# Mutating a nanobody against ribonuclease P protein

The target is the ribonuclease P protein component from Desulfosarcina ovata.

Target sequence: MKEYSFKKHERLKKSKEYNALSKHGKRYHEADFIIIYKKNNELNNRLGITVSKKVGNAVKRNRIKRIIREYFRNNKILLPLKLDINIIAKKTARSIDSIEIGKQISRCLMSIGNSNNRKQ

Starting nanobody, numbered sequentially like the target: QVQLQESGGGLVQAGGSLRLSCAASGTTSSDSFMGWYRQAPGKQREWVAGIISPSDTGYADFVKGRFTISRDNAKNTVFLQMNSLKPEDTAVYYCNRISLVPGEPGGPWGKGTQVTVSS

Co-folded model of the target and the binder:
Amino acid sequence: MKEYSFKKHERLKKSKEYNALSKHGKRYHEADFIIIYKKNNELNNRLGITVSKKVGNAVKRNRIKRIIREYFRNNKILLPLKLDINIIAKKTARSIDSIEIGKQISRCLMSIGNSNNRKQ
Amino acid sequence: QVQLQESGGGLVQAGGSLRLSCAASGTTSSDSFMGWYRQAPGKQREWVAGIISPSDTGYADFVKGRFTISRDNAKNTVFLQMNSLKPEDTAVYYCNRISLVPGEPGGPWGKGTQVTVSS
Repeated sequence: MKEYSFKKHERLKKSKEYNALSKHGKRYHEADFIIIYKKNNELNNRLGITVSKKVGNAVKRNRIKRIIREYFRNNKILLPLKLDINIIAKKTARSIDSIEIGKQISRCLMSIGNSNNRKQ
Repeated sequence: QVQLQESGGGLVQAGGSLRLSCAASGTTSSDSFMGWYRQAPGKQREWVAGIISPSDTGYADFVKGRFTISRDNAKNTVFLQMNSLKPEDTAVYYCNRISLVPGEPGGPWGKGTQVTVSS
């Protein structure tokens, strides 16, 4: 029943990984998030979530991270691509509800599926 | 408990058309993300198309322009209109639901519906 945690290999963890993604990844913009992604050589997708202090206090930032993690955890089987993904919350993300977060992430997932072949 | 039922597959000649349906029992809110996937023998399941609303749709590059995803929320049904079918479209097609409400996990995979495109 408690299946909501990420496995360690499904997370972006090292600064080097975040930096490489930022320098070489493709960018997708939503109203309240920027999503950066790149193919990886691993066996699975790896997710990072970046919420700077400008978005809010620790409670607000952790709420945004938890909503996004919960969404990906519950839907990871629908992401068969081997991607490194960093979801960056814009300052405006502090005021949106969980349904709107899910909608923006869902549009991102659809855009990622399309763009795997678009930027060949 | 949410159950997904795929239907509408069959045997069709190349260039032909099929319309797939994905009916959900239980509940599917208008905030749910719905998607179509396919799996050919010996290959991994791959995303085909997705829909949140009539204006929020997406398609994999290999099927874009030939397929159209649509939704009838009154009937809790998502459709995939497949035109100009090619033999490489031969696969079992699955739908799946993604809830946009936190705490509701995505649905399990159904049995799928077989699409066979003969040359």

All structures and binding outcomes here are computed predictions, not measurements.

## The CDR1 and CDR3 loops

Round 1 introduces T28V+G107T, and the modelled interaction gets stronger. Neither position, in CDR1 and CDR3 respectively, holds a steady contact with the target before or after. Elsewhere, the binder's Val101 settles against target Ile99, while its Leu100 leaves target Lys103. These small changes offer no clear explanation. Both mutations become part of the parent sequence, the best design so far and the base for the next round.

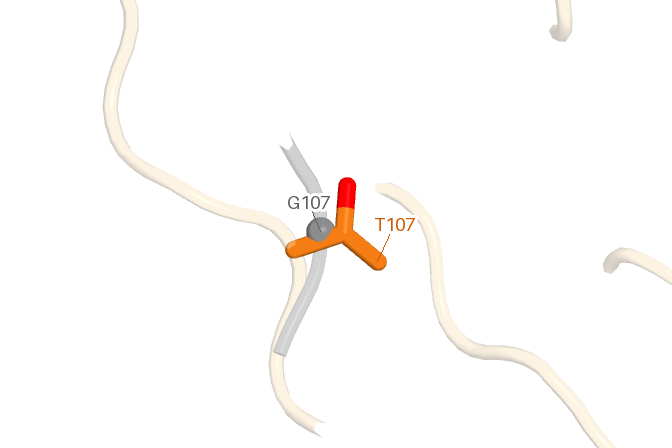
G107T, with the old binder laid onto the new pose; old side chains are gray, new ones orange and target residues blue, though none is near enough to appear here. Dashes in these pictures mark polar contacts in a single prediction; the discussion ignores those that don't recur across predictions.

With F33D+I98V in round 2, the nanobody is far less likely to bind, by the model. In the parent sequence, Phe33 rests on target Ser106 and Met110, and Ile98 on target Asn75 and Leu78. The variant has no reliable pose. Placing a charge beside methionine while shortening the side chain against leucine plausibly weakens two hydrophobic contacts at once.

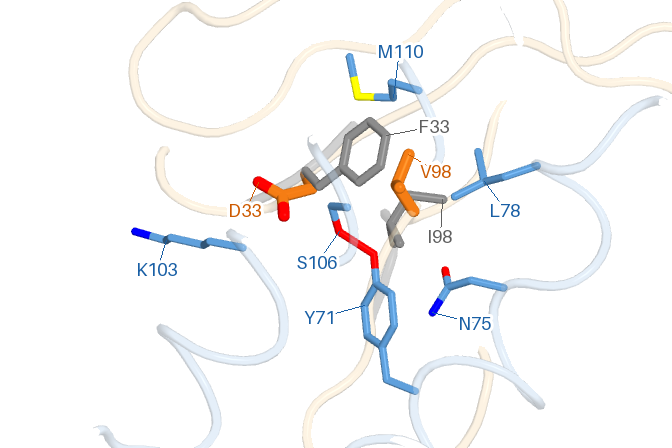
F33D+I98V among target Tyr71, Asn75, Leu78, Lys103, Ser106 and Met110.

Round 3 tries D31G+S99G, which the calculation disfavors. The binder's Asp31 loses its salt bridge to target Lys103, and position 99 loses a backbone hydrogen bond to target Asn75. The pose shifts, taking Phe33 off target Met110 and Ile98 off target Asn75, although other contacts form. Two new glycines may also leave the loops too flexible.

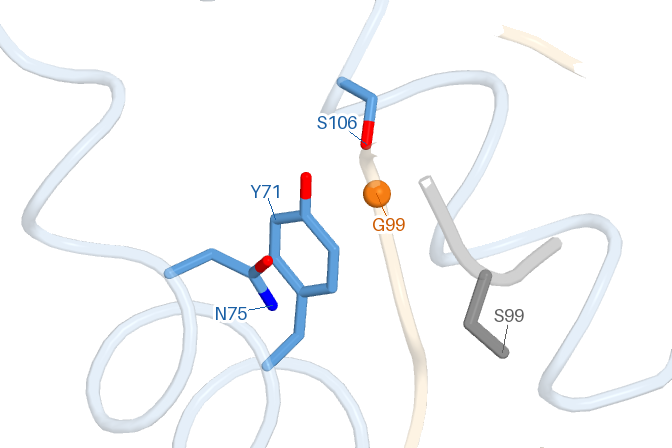
S99G near target Tyr71, Asn75 and Ser106, with the old binder laid onto the new pose.

## CDR2 and its neighbors along the target helix

In round 4, I51D+I52V makes the modelled interaction much weaker. The parent's Ile52 sits against target Met110, which Ile51 only brushes, and the variant cannot be placed with confidence. Valine trims the contacting side chain. Position 51 usually points into a nanobody's core, so aspartate there may also disturb the support beneath CDR2.

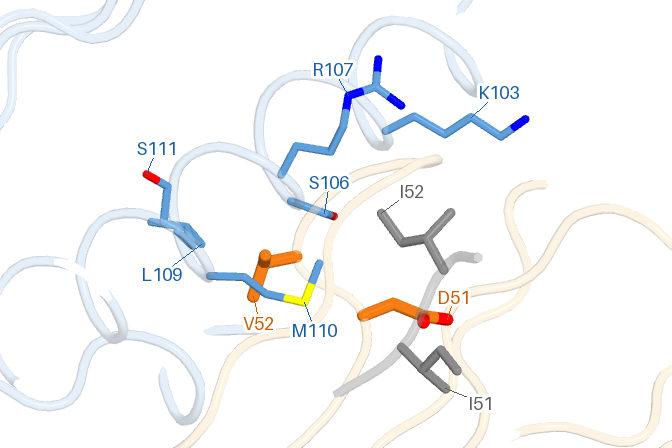
I51D+I52V laid onto the earlier pose, near target residues including Ser106, Arg107 and Met110.

Round 5 pairs D56L+P102L, and predicted binding weakens. Leu56 lies against target Arg107 and Met110 but cannot replace the salt bridge Asp56 makes with that arginine. In CDR3, Leu102 keeps proline's contact with target Ile67 and trades target Ser98 for Glu70. The binder's Phe33, Trp47 and Val101 each lose a contact too, so the added hydrophobic surface seems not to repay the disruption.

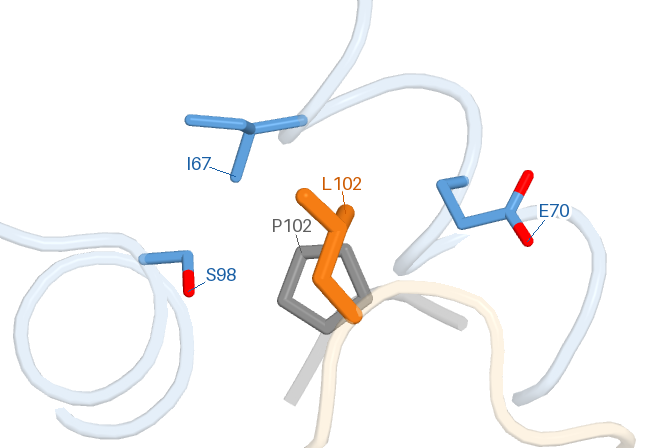
P102L beside target Ile67, Glu70 and Ser98.

F33S+Y59H, in round 6, is disfavored by the calculation. Where Phe33 covers target Ser106 and Met110, the small Ser33 only grazes Ser106. Position 59 is peripheral as either tyrosine or histidine, lightly touching target Asn114. Losing the ring at 33 is the likelier cause, though the pair does not isolate it.

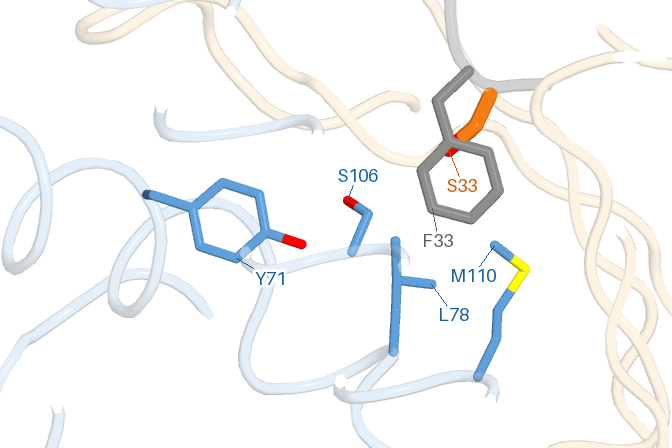
F33S with target Tyr71, Leu78, Ser106 and Met110.

Round 7 brings G50N+S99D, and the model finds binding far less likely. The parent's Gly50 lies just within reach of target Met110, while Ser99 makes a backbone hydrogen bond with target Asn75. No dependable pose emerges for the variant. Asparagine may crowd the space that glycine leaves beside the methionine, or the new charge in CDR3 may be poorly accommodated.

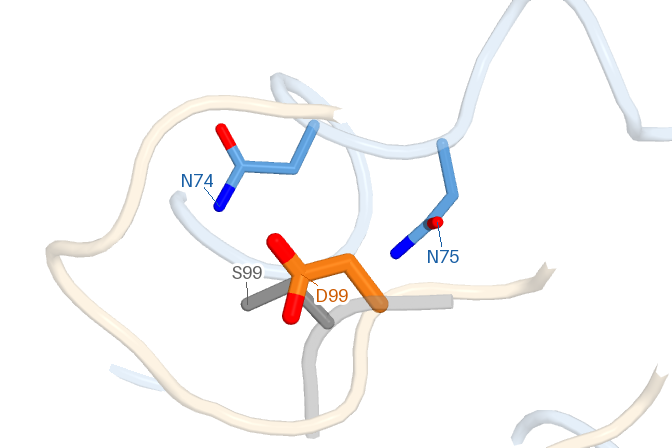
S99D next to target Asn74 and Asn75.

After D56T+G103E in round 8, the modelled interaction gets weaker. Thr56 meets target Met110 but gives up both the packing and the salt bridge with Arg107. The binder's position 103 stays marginal, skimming target Ser98 instead of Glu70. The lost charge pair is one plausible cost, and repulsion between the new glutamate and target Glu70 is another.

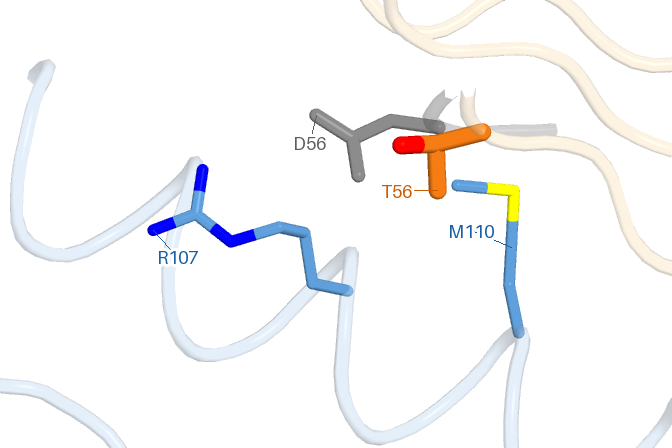
D56T with target Arg107 and Met110.

Round 9 tests D31E+G58I, leaving the nanobody less likely to bind, by the model. Glu31 keeps the negative charge yet loses the salt bridge to target Lys103. In CDR2, Ile58 presses on target Arg107 and Met110, where glycine has little contact. The pose shifts and the binder's Asp56 stops packing against Arg107, suggesting that isoleucine gains its place at a neighbor's expense.

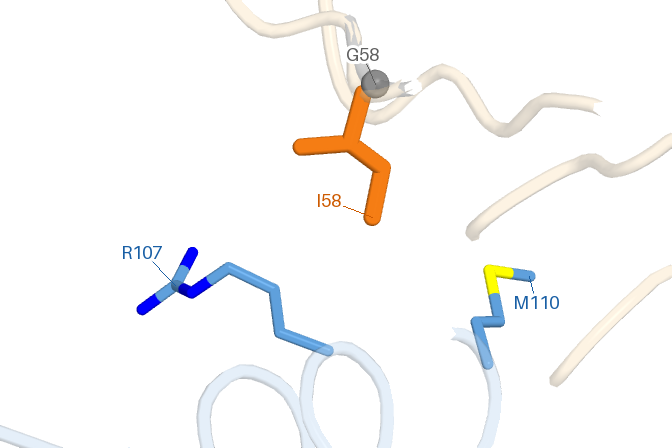
G58I beside target Arg107 and Met110, with the old binder laid onto the new pose.

For round 10 the mutations are G58Q+P102E, and the calculation strongly disfavors them. Gln58 only skims target Arg107, Met110 and Ser111, while Asp56 again loses its packing on Arg107. Glu102 forms a salt bridge with target Arg66 but abandons proline's contacts with target Ile67 and Ser98. A new charge pair need not make up for lost packing.

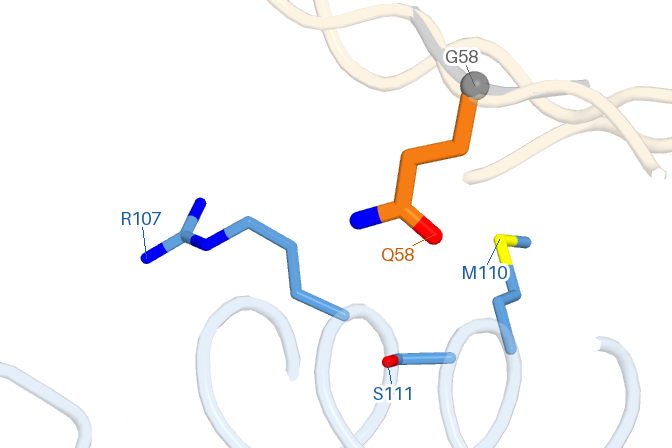
G58Q near target Arg107, Met110 and Ser111, with the old binder laid onto the new pose.

## The surface around target Ser106 and Met110

Round 11 makes F33Y+M34S, and the modelled interaction gets much stronger. Tyr33 keeps an aromatic ring on target Ser106 and Met110 while adding a hydroxyl. Position 34 has no steady target contact as either residue. The pose shifts, letting framework Trp47 pack against target Asn114 and form a backbone hydrogen bond with Asn117. Meanwhile, Asp31 exchanges its salt bridge to target Lys103 for contact with target Ile99, and Ile52 leaves Met110.

The gain may come from this reseating along the helix, but neither mutation can be credited alone. Both join the parent sequence.

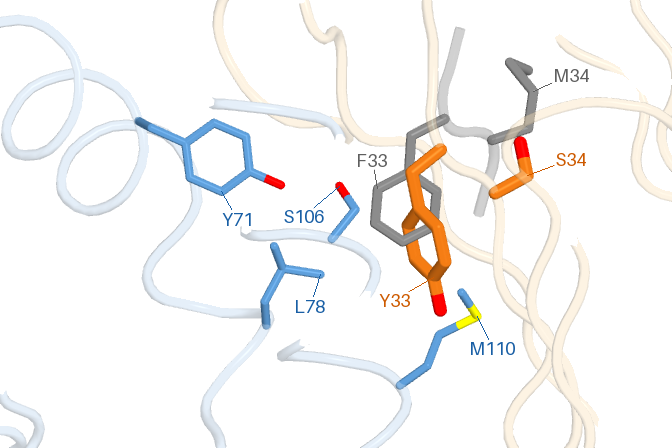
F33Y+M34S with target Tyr71, Leu78, Ser106 and Met110.

With D56Y+G58E in round 12, predicted binding is about the same. Tyr56 loses the salt bridge but lies against target Arg107 and Met110, and Glu58 also reaches Met110. The binder's Ile52 gains contacts with both, and Ser53 adds a backbone hydrogen bond to target Lys103. Broader packing may offset the lost charge pair, so neither Asp56 nor Gly58 appears indispensable. The parent sequence stays as it is.

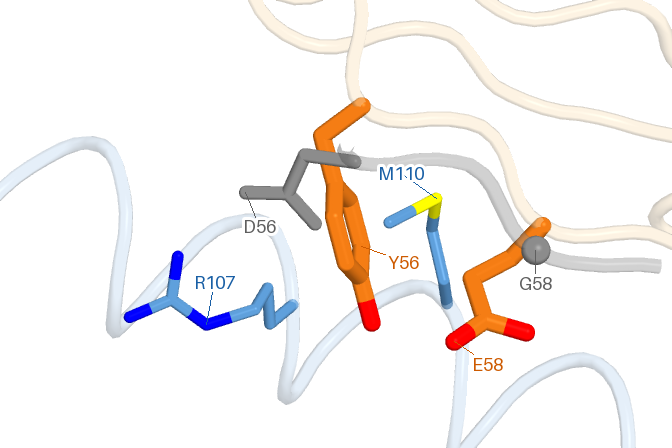
D56Y+G58E beside target Arg107 and Met110.

Round 13 tries Y33N+G50K, making binding far less likely, by the model. No trustworthy pose remains to inspect. Asparagine removes the ring that covers target Ser106 and Met110, and lysine puts a long, charged chain where Gly50 just reaches Met110. Either could spoil the fit around that methionine.

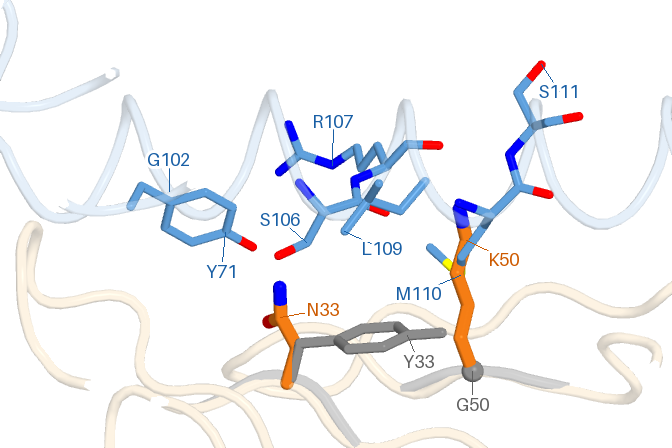
Y33N+G50K laid onto the earlier pose, with target residues including Tyr71, Ser106 and Met110.

G58Q+P105Q follows in round 14 and is heavily disfavored by the calculation. Gln58 makes only glancing contact with the target's Tyr28, Arg107, Met110 and Ser111, and the binder's Ile52 comes off target Ser106. Gln105 engages target Asn74 more closely than proline does, but may loosen CDR3. Both variants with Gln58 fare very poorly, yet size alone cannot explain this, since the similarly sized glutamate is tolerated in round 12.

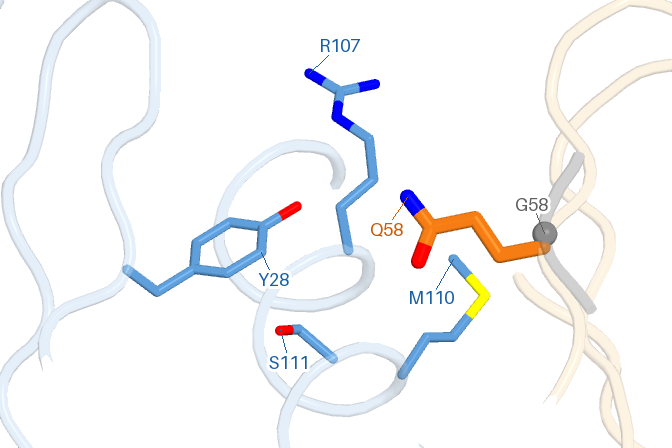
G58Q among target Tyr28, Arg107, Met110 and Ser111.

## The CDR3 contacts and the base of CDR2

In round 15, L100F+G103S leaves the modelled interaction essentially unchanged. Phe100 retains leucine's contacts with target Ile99, Gly102 and Lys103 and extends to Ser106. Ser103, like glycine, merely brushes target Glu70 and Asn74. There seems to be room for a larger hydrophobic group at 100, but the extra contacts bring no clear benefit, and neither mutation is kept.

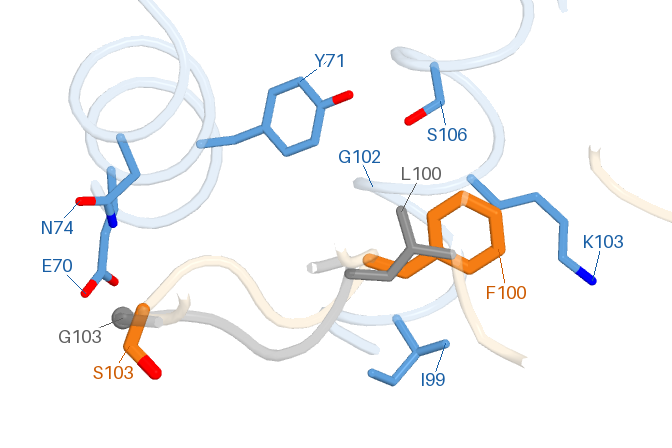
L100F+G103S with target residues including Glu70, Asn74, Ile99, Lys103 and Ser106.

Round 16 combines G50M+G103Q, and predicted binding becomes much weaker. Both parent glycines touch the target lightly, Gly50 at Met110 and Gly103 at Glu70 and Asn74. The variant yields no convincing pose. Since hydrophobic methionine fares no better at 50 than polar or charged residues do, a shortage of space is a reasonable guess, though Gln103 may contribute.

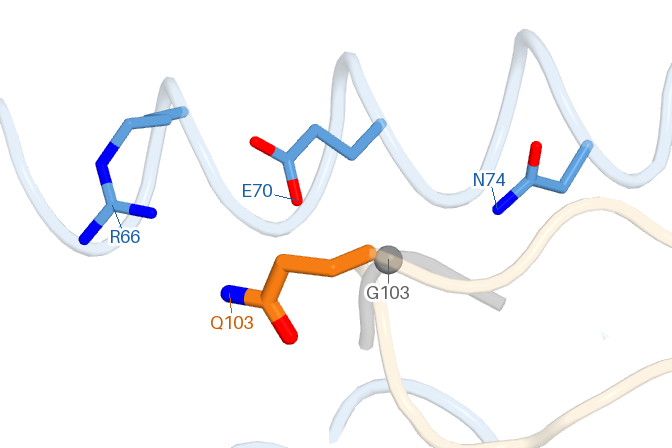
G103Q near target Arg66, Glu70 and Asn74.

With I98R+L100H, round 17 is strongly disfavored by the calculation. The parent's Ile98 nestles against target Tyr71, Asn75 and Leu78, whereas Arg98 only grazes Asn74, Asn75 and Ile77. His100 gains a hydrogen bond to target Ser106 but loses target Ile99. The binder's Tyr33 and Trp47 each lose a contact as well. Even with the salt bridge from Asp31 to target Lys103 restored, polar interactions appear a poor substitute for this hydrophobic packing.

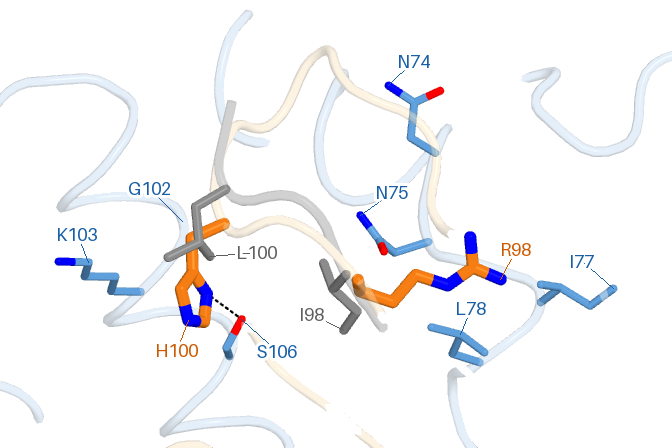
I98R+L100H with target residues including Asn75, Ile77, Leu78, Lys103 and Ser106.

Round 18 introduces G50Q+P102I, and the nanobody is far less likely to bind, by the model. In the parent, Gly50 borders target Met110 and Pro102 rests on target Ser98. The variant's placement is too uncertain to read contacts from. Crowding at 50 would again fit, and replacing proline may also alter the turn of CDR3.

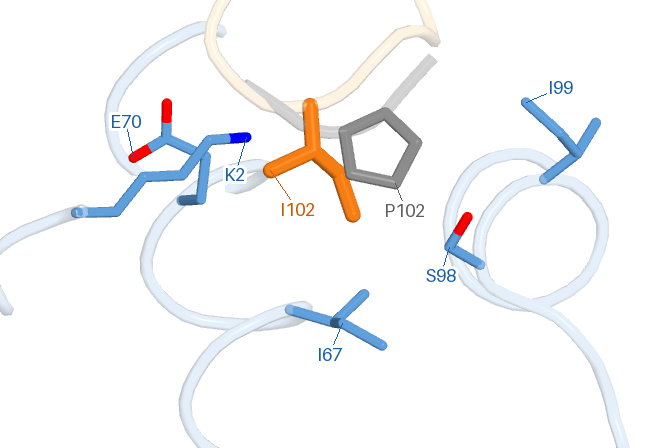
P102I with target Lys2, Ile67, Glu70, Ser98 and Ile99.

## The interface as a whole

The best design comes from round 11 and carries T28V+F33Y+M34S+G107T. Its modelled interaction is much stronger than the starting nanobody's, and its interface is predicted with moderate confidence.

Final sequence: QVQLQESGGGLVQAGGSLRLSCAASGTVSSDSYSGWYRQAPGKQREWVAGIISPSDTGYADFVKGRFTISRDNAKNTVFLQMNSLKPEDTAVYYCNRISLVPGEPGTPWGKGTQVTVSS

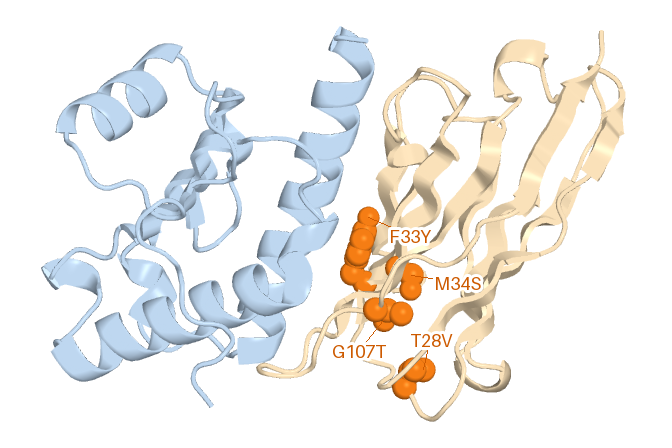
The final complex, with the target pale blue, the binder pale orange and side chains that differ from the start as orange spheres.

The predictions favor a binder that covers the target helix around Ser106 and Met110 and reaches across to Tyr71 and Leu78. They prefer an aromatic ring at binder position 33, best seen as tyrosine together with Ser34. In CDR3 they favor hydrophobic residues: Ile98 against target Tyr71 and Leu78, leucine or phenylalanine at 100 against target Ile99, and Pro102 on target Ser98.

In CDR2, Ile52 lies on target Lys103 and Ser106, while Asp56 pairs with Arg107, although Tyr56 with Glu58 does about as well. The framework extends the modelled interface through Trp47 on target Met110, Gly113 and Asn114, and through a salt bridge from Asp61 to target Arg118. Neither framework position is tested by mutation.

The calculation disfavors variants that add a side chain at binder position 50, lose the ring at 33, place glutamine at 58, or swap the hydrophobic CDR3 contacts for polar ones. Because every mutation comes with a partner, these preferences remain inferences. Overall, the predictions favor preserving the close aromatic and aliphatic fit over trading it for another salt bridge or hydrogen bond.